# Fitting a nanobody to thioredoxin

How can a binder cover exposed hydrophobic side chains while also satisfying the charges and backbone polar groups beside them? This site on Psittacicella thioredoxin poses that problem, with a tryptophan and several aliphatic residues lying near two arginines. All structures and outcomes here are computed, and none has been measured.

Target sequence: MSNFVHELKDAEFNEKVTNKDANLGLVLVDFWAHWCGPCLQLAPFVEEVAEKLQGKVTVYKYEVFPEENQEARVLHGVRNIPTILLFKDGVLVDRRVGCLESNNVEELLTFVEKHL

Starting nanobody: QVQLQESGGGLVQAGGSLRLSCAASGGTSSIQAMAWFRQAPGKAREFAAGINVGDGRTDYEDSVKGRFTISRDNAKNTMYLQMNSLKPEDTAVYYCAATRLYFLEPLDPEEDYQYWGKGTQVTVSS

Backbone model:
Amino acid sequence: MSNFVHELKDAEFNEKVTNKDANLGLVLVDFWAHWCGPCLQLAPFVEEVAEKLQGKVTVYKYEVFPEENQEARVLHGVRNIPTILLFKDGVLVDRRVGCLESNNVEELLTFVEKHL
Amino acid sequence: QVQLQESGGGLVQAGGSLRLSCAASGGTSSIQAMAWFRQAPGKAREFAAGINVGDGRTDYEDSVKGRFTISRDNAKNTMYLQMNSLKPEDTAVYYCAATRLYFLEPLDPEEDYQYWGKGTQVTVSS
Repeated sequence: MSNFVHELKDAEFNEKVTNKDANLGLVLVDFWAHWCGPCLQLAPFVEEVAEKLQGKVTVYKYEVFPEENQEARVLHGVRNIPTILLFKDGVLVDRRVGCLESNNVEELLTFVEKHL
Repeated sequence: QVQLQESGGGLVQAGGSLRLSCAASGGTSSIQAMAWFRQAPGKAREFAAGINVGDGRTDYEDSVKGRFTISRDNAKNTMYLQMNSLKPEDTAVYYCAATRLYFLEPLDPEEDYQYWGKGTQVTVSS
């Protein structure tokens, strides 16, 4: 159970991530699946970033599966998981593909903080 | 750190067969896909065959379909490429590649592979 990382589905993607008129700030979307081992290895670090940067970044997890939650993935060119996309005020500003090389939350914090 | 070691290359007559092996070690439980790429003399490296570890989905370059078969022994963390009906144009250095990324689309983009072997030479004489 996470107080800092929220589930995200296609139906709410524009409202919560890409609506340029909604003053959304910095939004992180973690594209993942429950059967994806590397995604599960990344998840604790995403949670830690969300906690440490609460109030500065809104963090979502987007489960890629099955027939019903793939529209945003395809639209934004996510062909591999784990993938993290960063949006600032509705505009995609960065992406990160794969696990952390150092297995260290600082790598992910640095990635996010450069857009604050 | 994942390490990959190819073996099984060599010299073979046209029409012959070879079986390449790629042994993976070092953190292999998180590998999601493996592939063979090849580089002929004077040419760019190109995708030959790939396999998704989880569901066994395979992809092949058109020029090798029906002649090459990729497989994987999960217990040994070893990928194989059975190459039949070899032609002189199959002459190349064959590279084993692997990634921790799960492919939602075809397995052929070279840039998505994170780990690479040193390659093994396959030479097909006419």

Numbering is sequential along each chain and follows no antibody scheme. Each round changes the working design, the best nanobody so far.

## Round 1

The binder's Asp112, in CDR3, forms a salt bridge with target Arg79. What follows from changing aspartate 112 to serine?

Predicted affinity decreases, and aspartate stays. No reliable pose emerges, but small, polar serine probably offers nothing to replace the bridge.

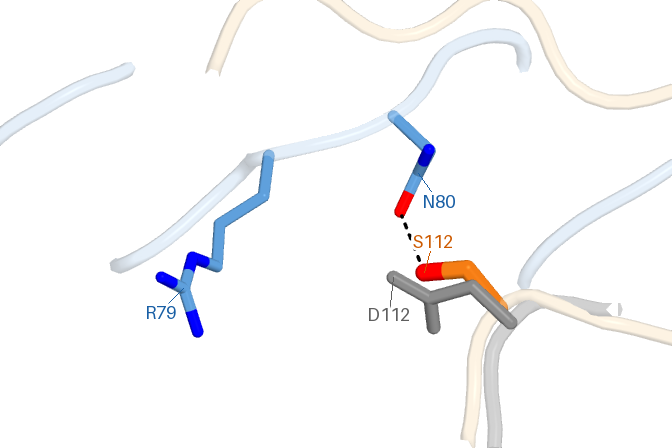
Aspartate 112 to serine beside target Arg79 and Asn80, with the old side chain gray, the new one orange and target residues blue. The close-ups each come from a single predicted structure, whose polar contacts are dashed; the description keeps to bonds found in a majority of the models.

## Round 2

In CDR3, Arg100 grazes target Pro38, while Asp112 pairs with target Arg79. What if we change arginine 100 to threonine and aspartate 112 to glutamine?

The pair is predicted to be very harmful and is dropped. Removing two charges may disturb both loop and interface, but the pose is uncertain and neither change is isolated.

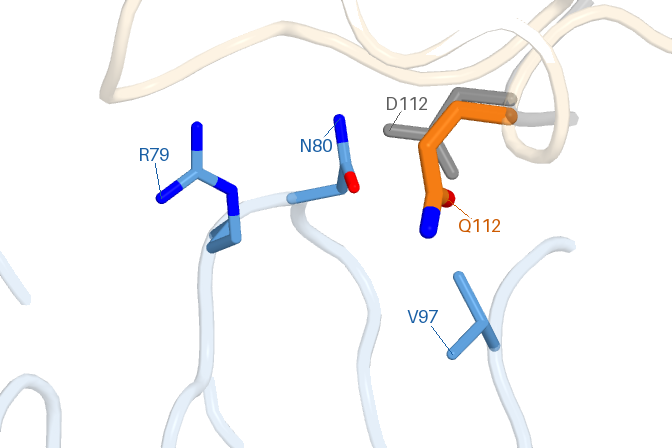
Aspartate 112 to glutamine, with target Arg79, Asn80 and Val97.

## Round 3

Pro109 in CDR3 lightly touches target Arg79. How does proline 109 to glycine fare?

It is expected to reduce affinity, so proline remains. The new contacts are unclear, though flexible glycine may loosen a loop that proline restrains.

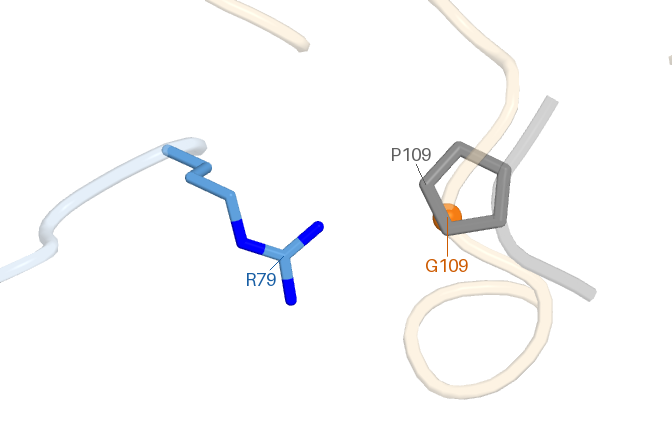
Proline 109 to glycine, with target Arg79.

## Round 4

Tyr102 in CDR3 rests against target Trp35 and Ile81, and its backbone hydrogen-bonds to that of Ile81. What does tyrosine 102 to arginine do?

Predicted affinity is lower, and tyrosine is kept. The complex cannot be modelled confidently, but a flexible, charged chain probably suits these hydrophobic neighbors less than a ring does.

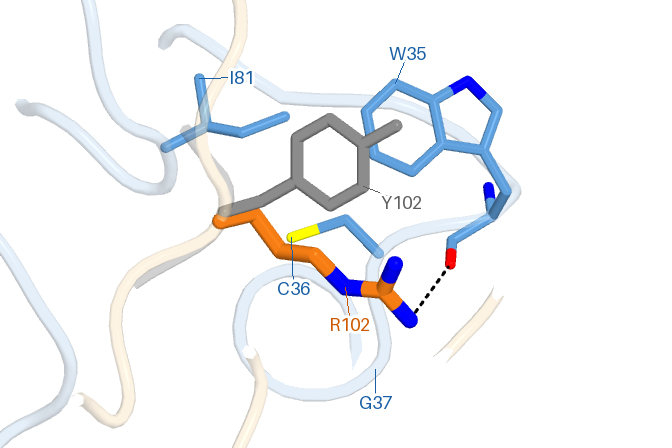
Tyrosine 102 to arginine, with target Trp35, Cys36, Gly37 and Ile81.

## Round 5

Leu101 in CDR3 lies against target Asn80 and Val97. What comes of leucine 101 to lysine?

Predicted affinity decreases sharply, so leucine stays. Without a dependable pose, one plausible reason is the cost of burying a charge beside valine.

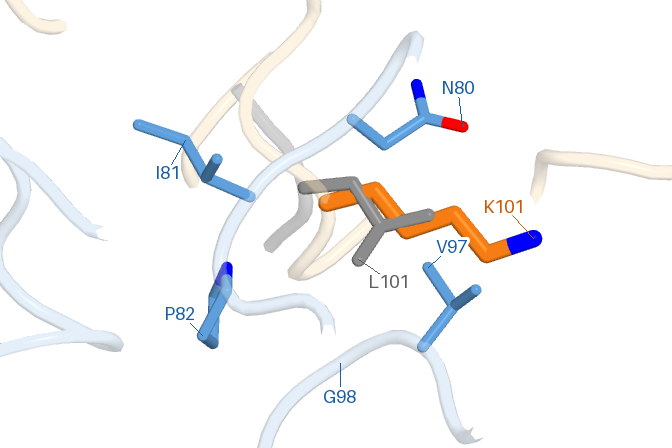
Leucine 101 to lysine, with target Asn80, Pro82 and Val97.

## Round 6

Ser30 in CDR1 just reaches target Pro38. Does serine 30 to glycine matter?

The change is predicted to be harmless but brings no gain, and it is not adopted. Gly30 makes no steady target contact, suggesting that serine's touch contributes little.

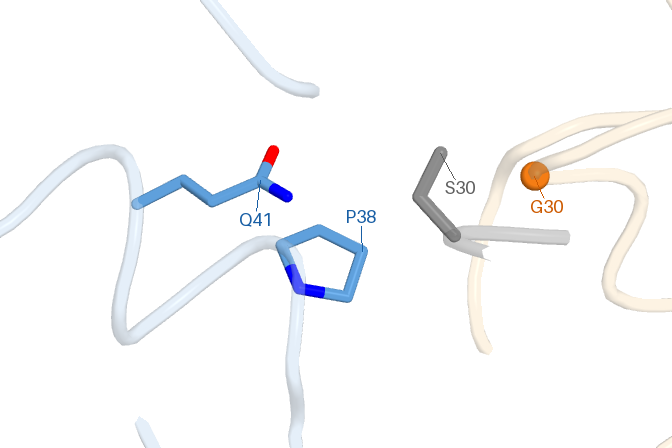
Serine 30 to glycine, with target Pro38 and Gln41.

## Round 7

Back where the binder meets target Asn80 and Val97, what about leucine 101 to tyrosine?

This is predicted to be harmful, and leucine again remains. The ring's placement is uncertain, but it may be too bulky for the space leucine fills.

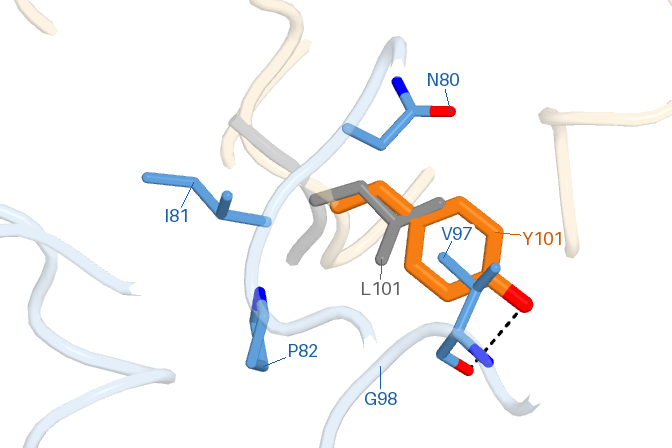
Leucine 101 to tyrosine, with target Asn80, Pro82 and Val97.

## Round 8

Leu104 in CDR3 contacts target Val64, Arg73, Arg79 and Ile81, with a backbone-to-backbone hydrogen bond to Arg79. Binder Leu101 still meets target Asn80 and Val97. What happens with leucine 101 to glutamine plus leucine 104 to tyrosine?

Predicted affinity is far lower, and both are discarded. No trustworthy pose results. Added polarity at 101, added bulk at 104, or both could be responsible.

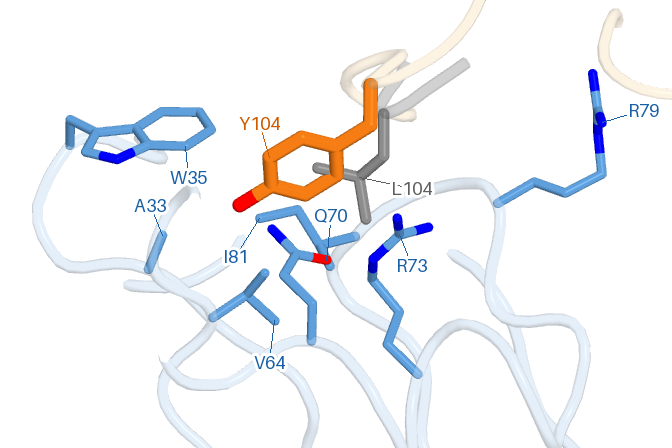
Leucine 104 to tyrosine, with target Trp35, Val64, Arg73, Arg79 and Ile81.

## Round 9

Phe103 in CDR3 only brushes target Arg79 and Asn80. What is the effect of phenylalanine 103 to asparagine?

The change is expected to reduce affinity and is set aside. The new pose is unresolved, and the faint original contacts explain little. Perhaps a hydrophobic residue here supports the loop.

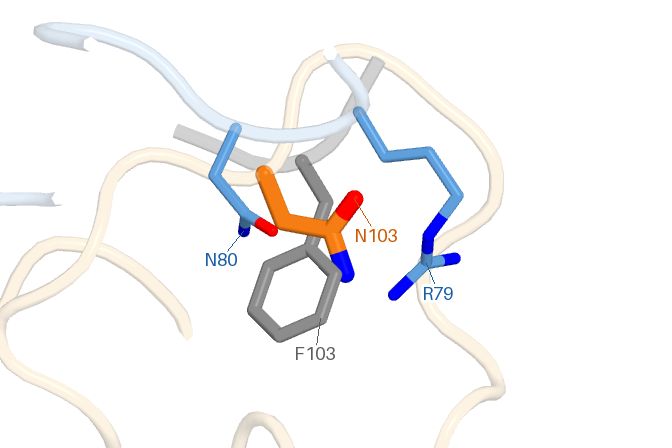
Phenylalanine 103 to asparagine, with target Arg79 and Asn80.

## Round 10

Binder Tyr102 touches target Trp35 and Ile81, while binder Leu104 sits among target Val64, Arg73, Arg79 and Ile81. How do tyrosine 102 to phenylalanine and leucine 104 to phenylalanine fare together?

Predicted affinity decreases, so neither is kept. With the geometry uncertain, either the missing hydroxyl at 102 or a ring crowding position 104 might be the cause.

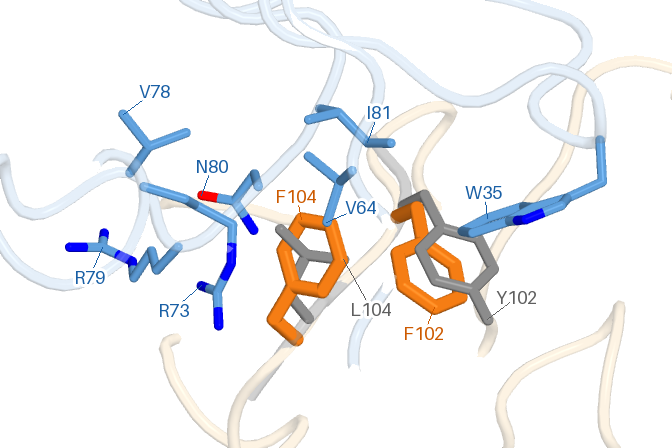
Tyrosine 102 to phenylalanine and leucine 104 to phenylalanine, with target Trp35, Val64, Arg73, Arg79 and Ile81.

## Round 11

Neither Gly54 in CDR2 nor Pro106 in CDR3 steadily contacts the target. What do glycine 54 to tyrosine and proline 106 to arginine bring?

Together they are expected to enhance affinity, and both enter the working design. Tyr54 packs against target Trp35, while Arg106 finds no steady target partner. Binder Asp112 gains a hydrogen bond to target Asn80, and binder Glu105 stops packing against target Arg79. The new aromatic contact is a plausible explanation, though the two changes cannot be separated.

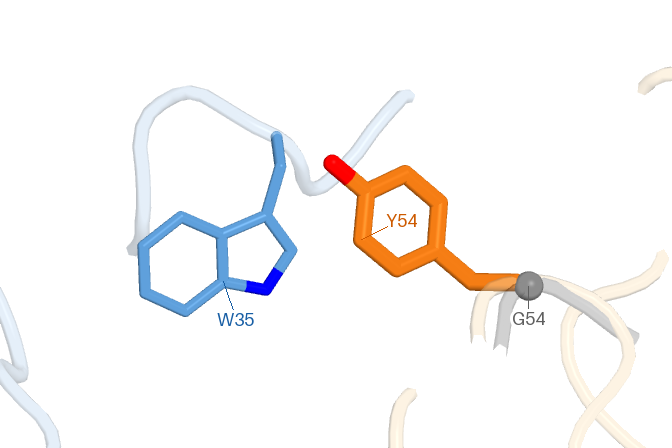
Glycine 54 to tyrosine, with target Trp35.

## Round 12

Binder Phe103 still skims target Arg79 and Asn80. What does phenylalanine 103 to tryptophan do?

It is predicted to be very harmful, and phenylalanine stays. No clear binding arrangement emerges, but the larger ring system may distort the loop between its two backbone bonds to the target.

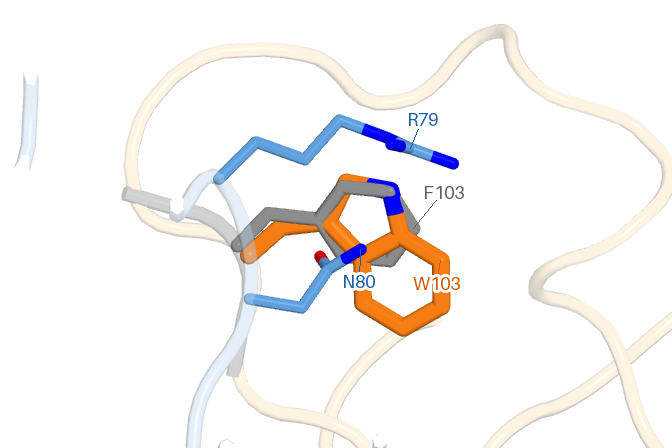
Phenylalanine 103 to tryptophan, with target Arg79 and Asn80.

## Round 13

Thr99 in CDR3 has no lasting target contact. Does threonine 99 to serine make a difference?

The change is predicted to be helpful and is carried forward. Ser99 has no lasting contact either, so the contacts do not explain the gain. Losing a methyl group might let the loop settle differently.

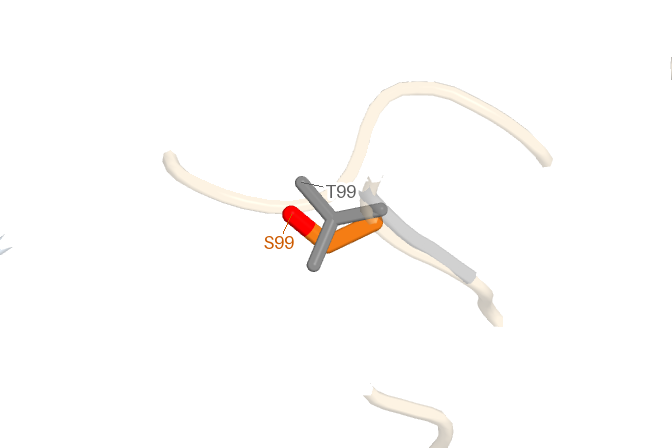
Threonine 99 to serine, with no target residue near enough to draw.

## Round 14

With binder Phe103 marginally touching target Arg79 and Asn80, what follows from phenylalanine 103 to leucine?

Predicted affinity is about the same, and the working design keeps phenylalanine. Leu103 rests against target Asn80. Taken with asparagine and tryptophan, this suggests a preference for a hydrophobic side chain of moderate size.

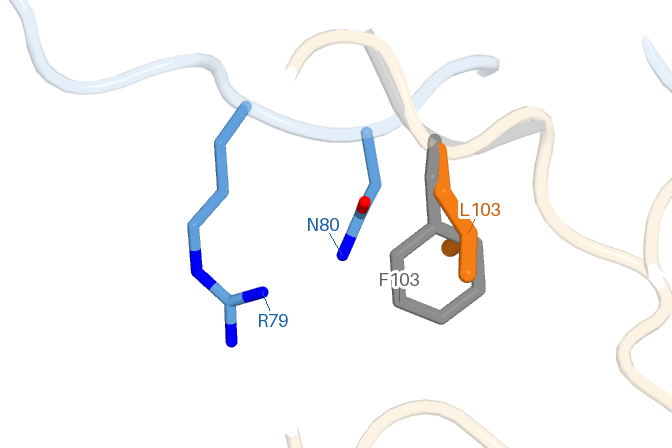
Phenylalanine 103 to leucine, with target Arg79 and Asn80.

## Round 15

Binder Asp112 retains its salt bridge to target Arg79. What happens with aspartate 112 to leucine?

Predicted affinity increases, and leucine joins the working design. Leu112 only grazes target Asn80, and binder Glu111 also loses its bridge to Arg79. Binder Tyr102 gains contact with target Phe65, while binder Leu104 leaves target Val64 and Ile81.

The loop appears to reseat, which may outweigh the lost bridges. Serine and glutamine were tried in an earlier working design, so both side chain and context could explain the contrast.

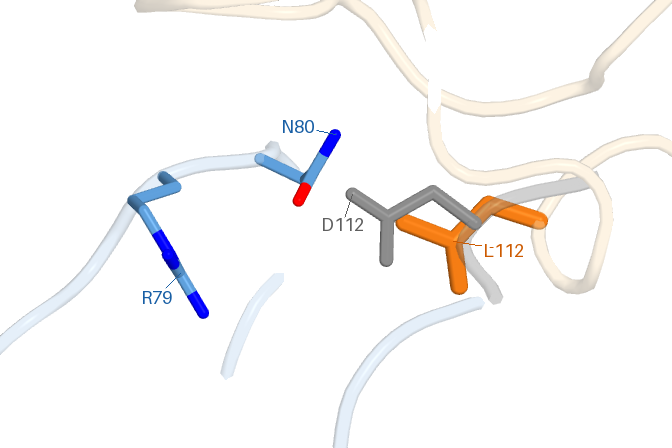
Aspartate 112 to leucine, with target Arg79 and Asn80.

## Round 16

Glu105 in CDR3 forms a salt bridge with target Arg73 and again lies against target Arg79. How does glutamate 105 to methionine fare?

Predicted affinity is much lower, so glutamate stays. Met105 keeps the Arg79 contact but loses the bridge, suggesting that the charge is what matters here.

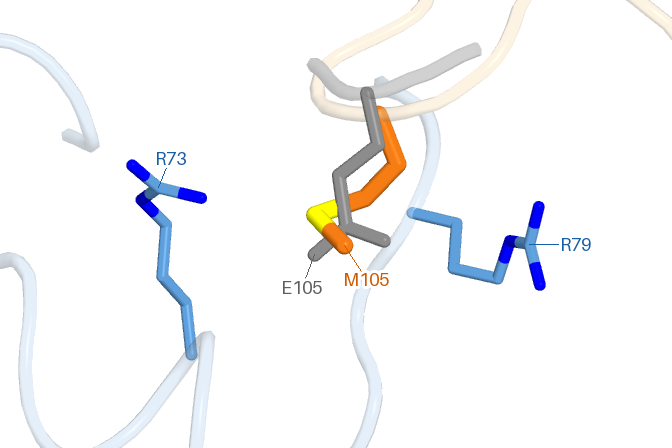
Glutamate 105 to methionine, with target Arg73 and Arg79.

## What this target wants

The best design comes from round 15 and combines glycine 54 to tyrosine, threonine 99 to serine, proline 106 to arginine and aspartate 112 to leucine. Its predicted affinity is far higher than the starting nanobody's, and its interface is modelled with moderate confidence.

Final nanobody: QVQLQESGGGLVQAGGSLRLSCAASGGTSSIQAMAWFRQAPGKAREFAAGINVYDGRTDYEDSVKGRFTISRDNAKNTMYLQMNSLKPEDTAVYYCAASRLYFLERLDPEELYQYWGKGTQVTVSS

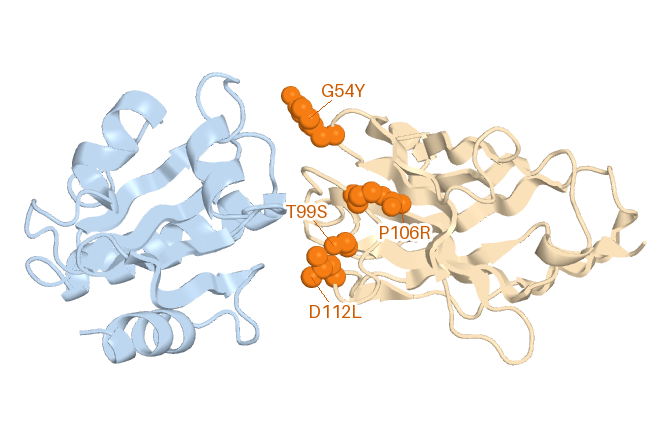
The final complex, with the target pale blue, the binder pale orange and side chains that differ from the start as orange spheres.

The predictions favor an interface carried by CDR3, with backbone hydrogen bonds from binder positions 102 and 104 to target Ile81 and Arg79. They favor leucine at 101 against target Asn80 and Val97, tyrosine at 102 against target Trp35, Phe65 and Ile81, and a negative charge at 105 facing target Arg73. Leucine at 104 ends up among target Phe65, Arg73, Val78, Arg79 and Asn80. From the other loops, Gln32 meets target Pro38, and Tyr54, introduced together with Arg106, adds a ring against target Trp35.

In the binder's supporting positions, the predictions prefer serine at 99, proline at 109 and phenylalanine or leucine at 103. Salt bridges to target Arg79 appear dispensable with leucine at 112. The predictions argue against lysine or tyrosine at 101, arginine at 102, asparagine or tryptophan at 103, and removing the charge at 105. Aromatic rings at 104 also look unfavorable, although they appear only in paired changes.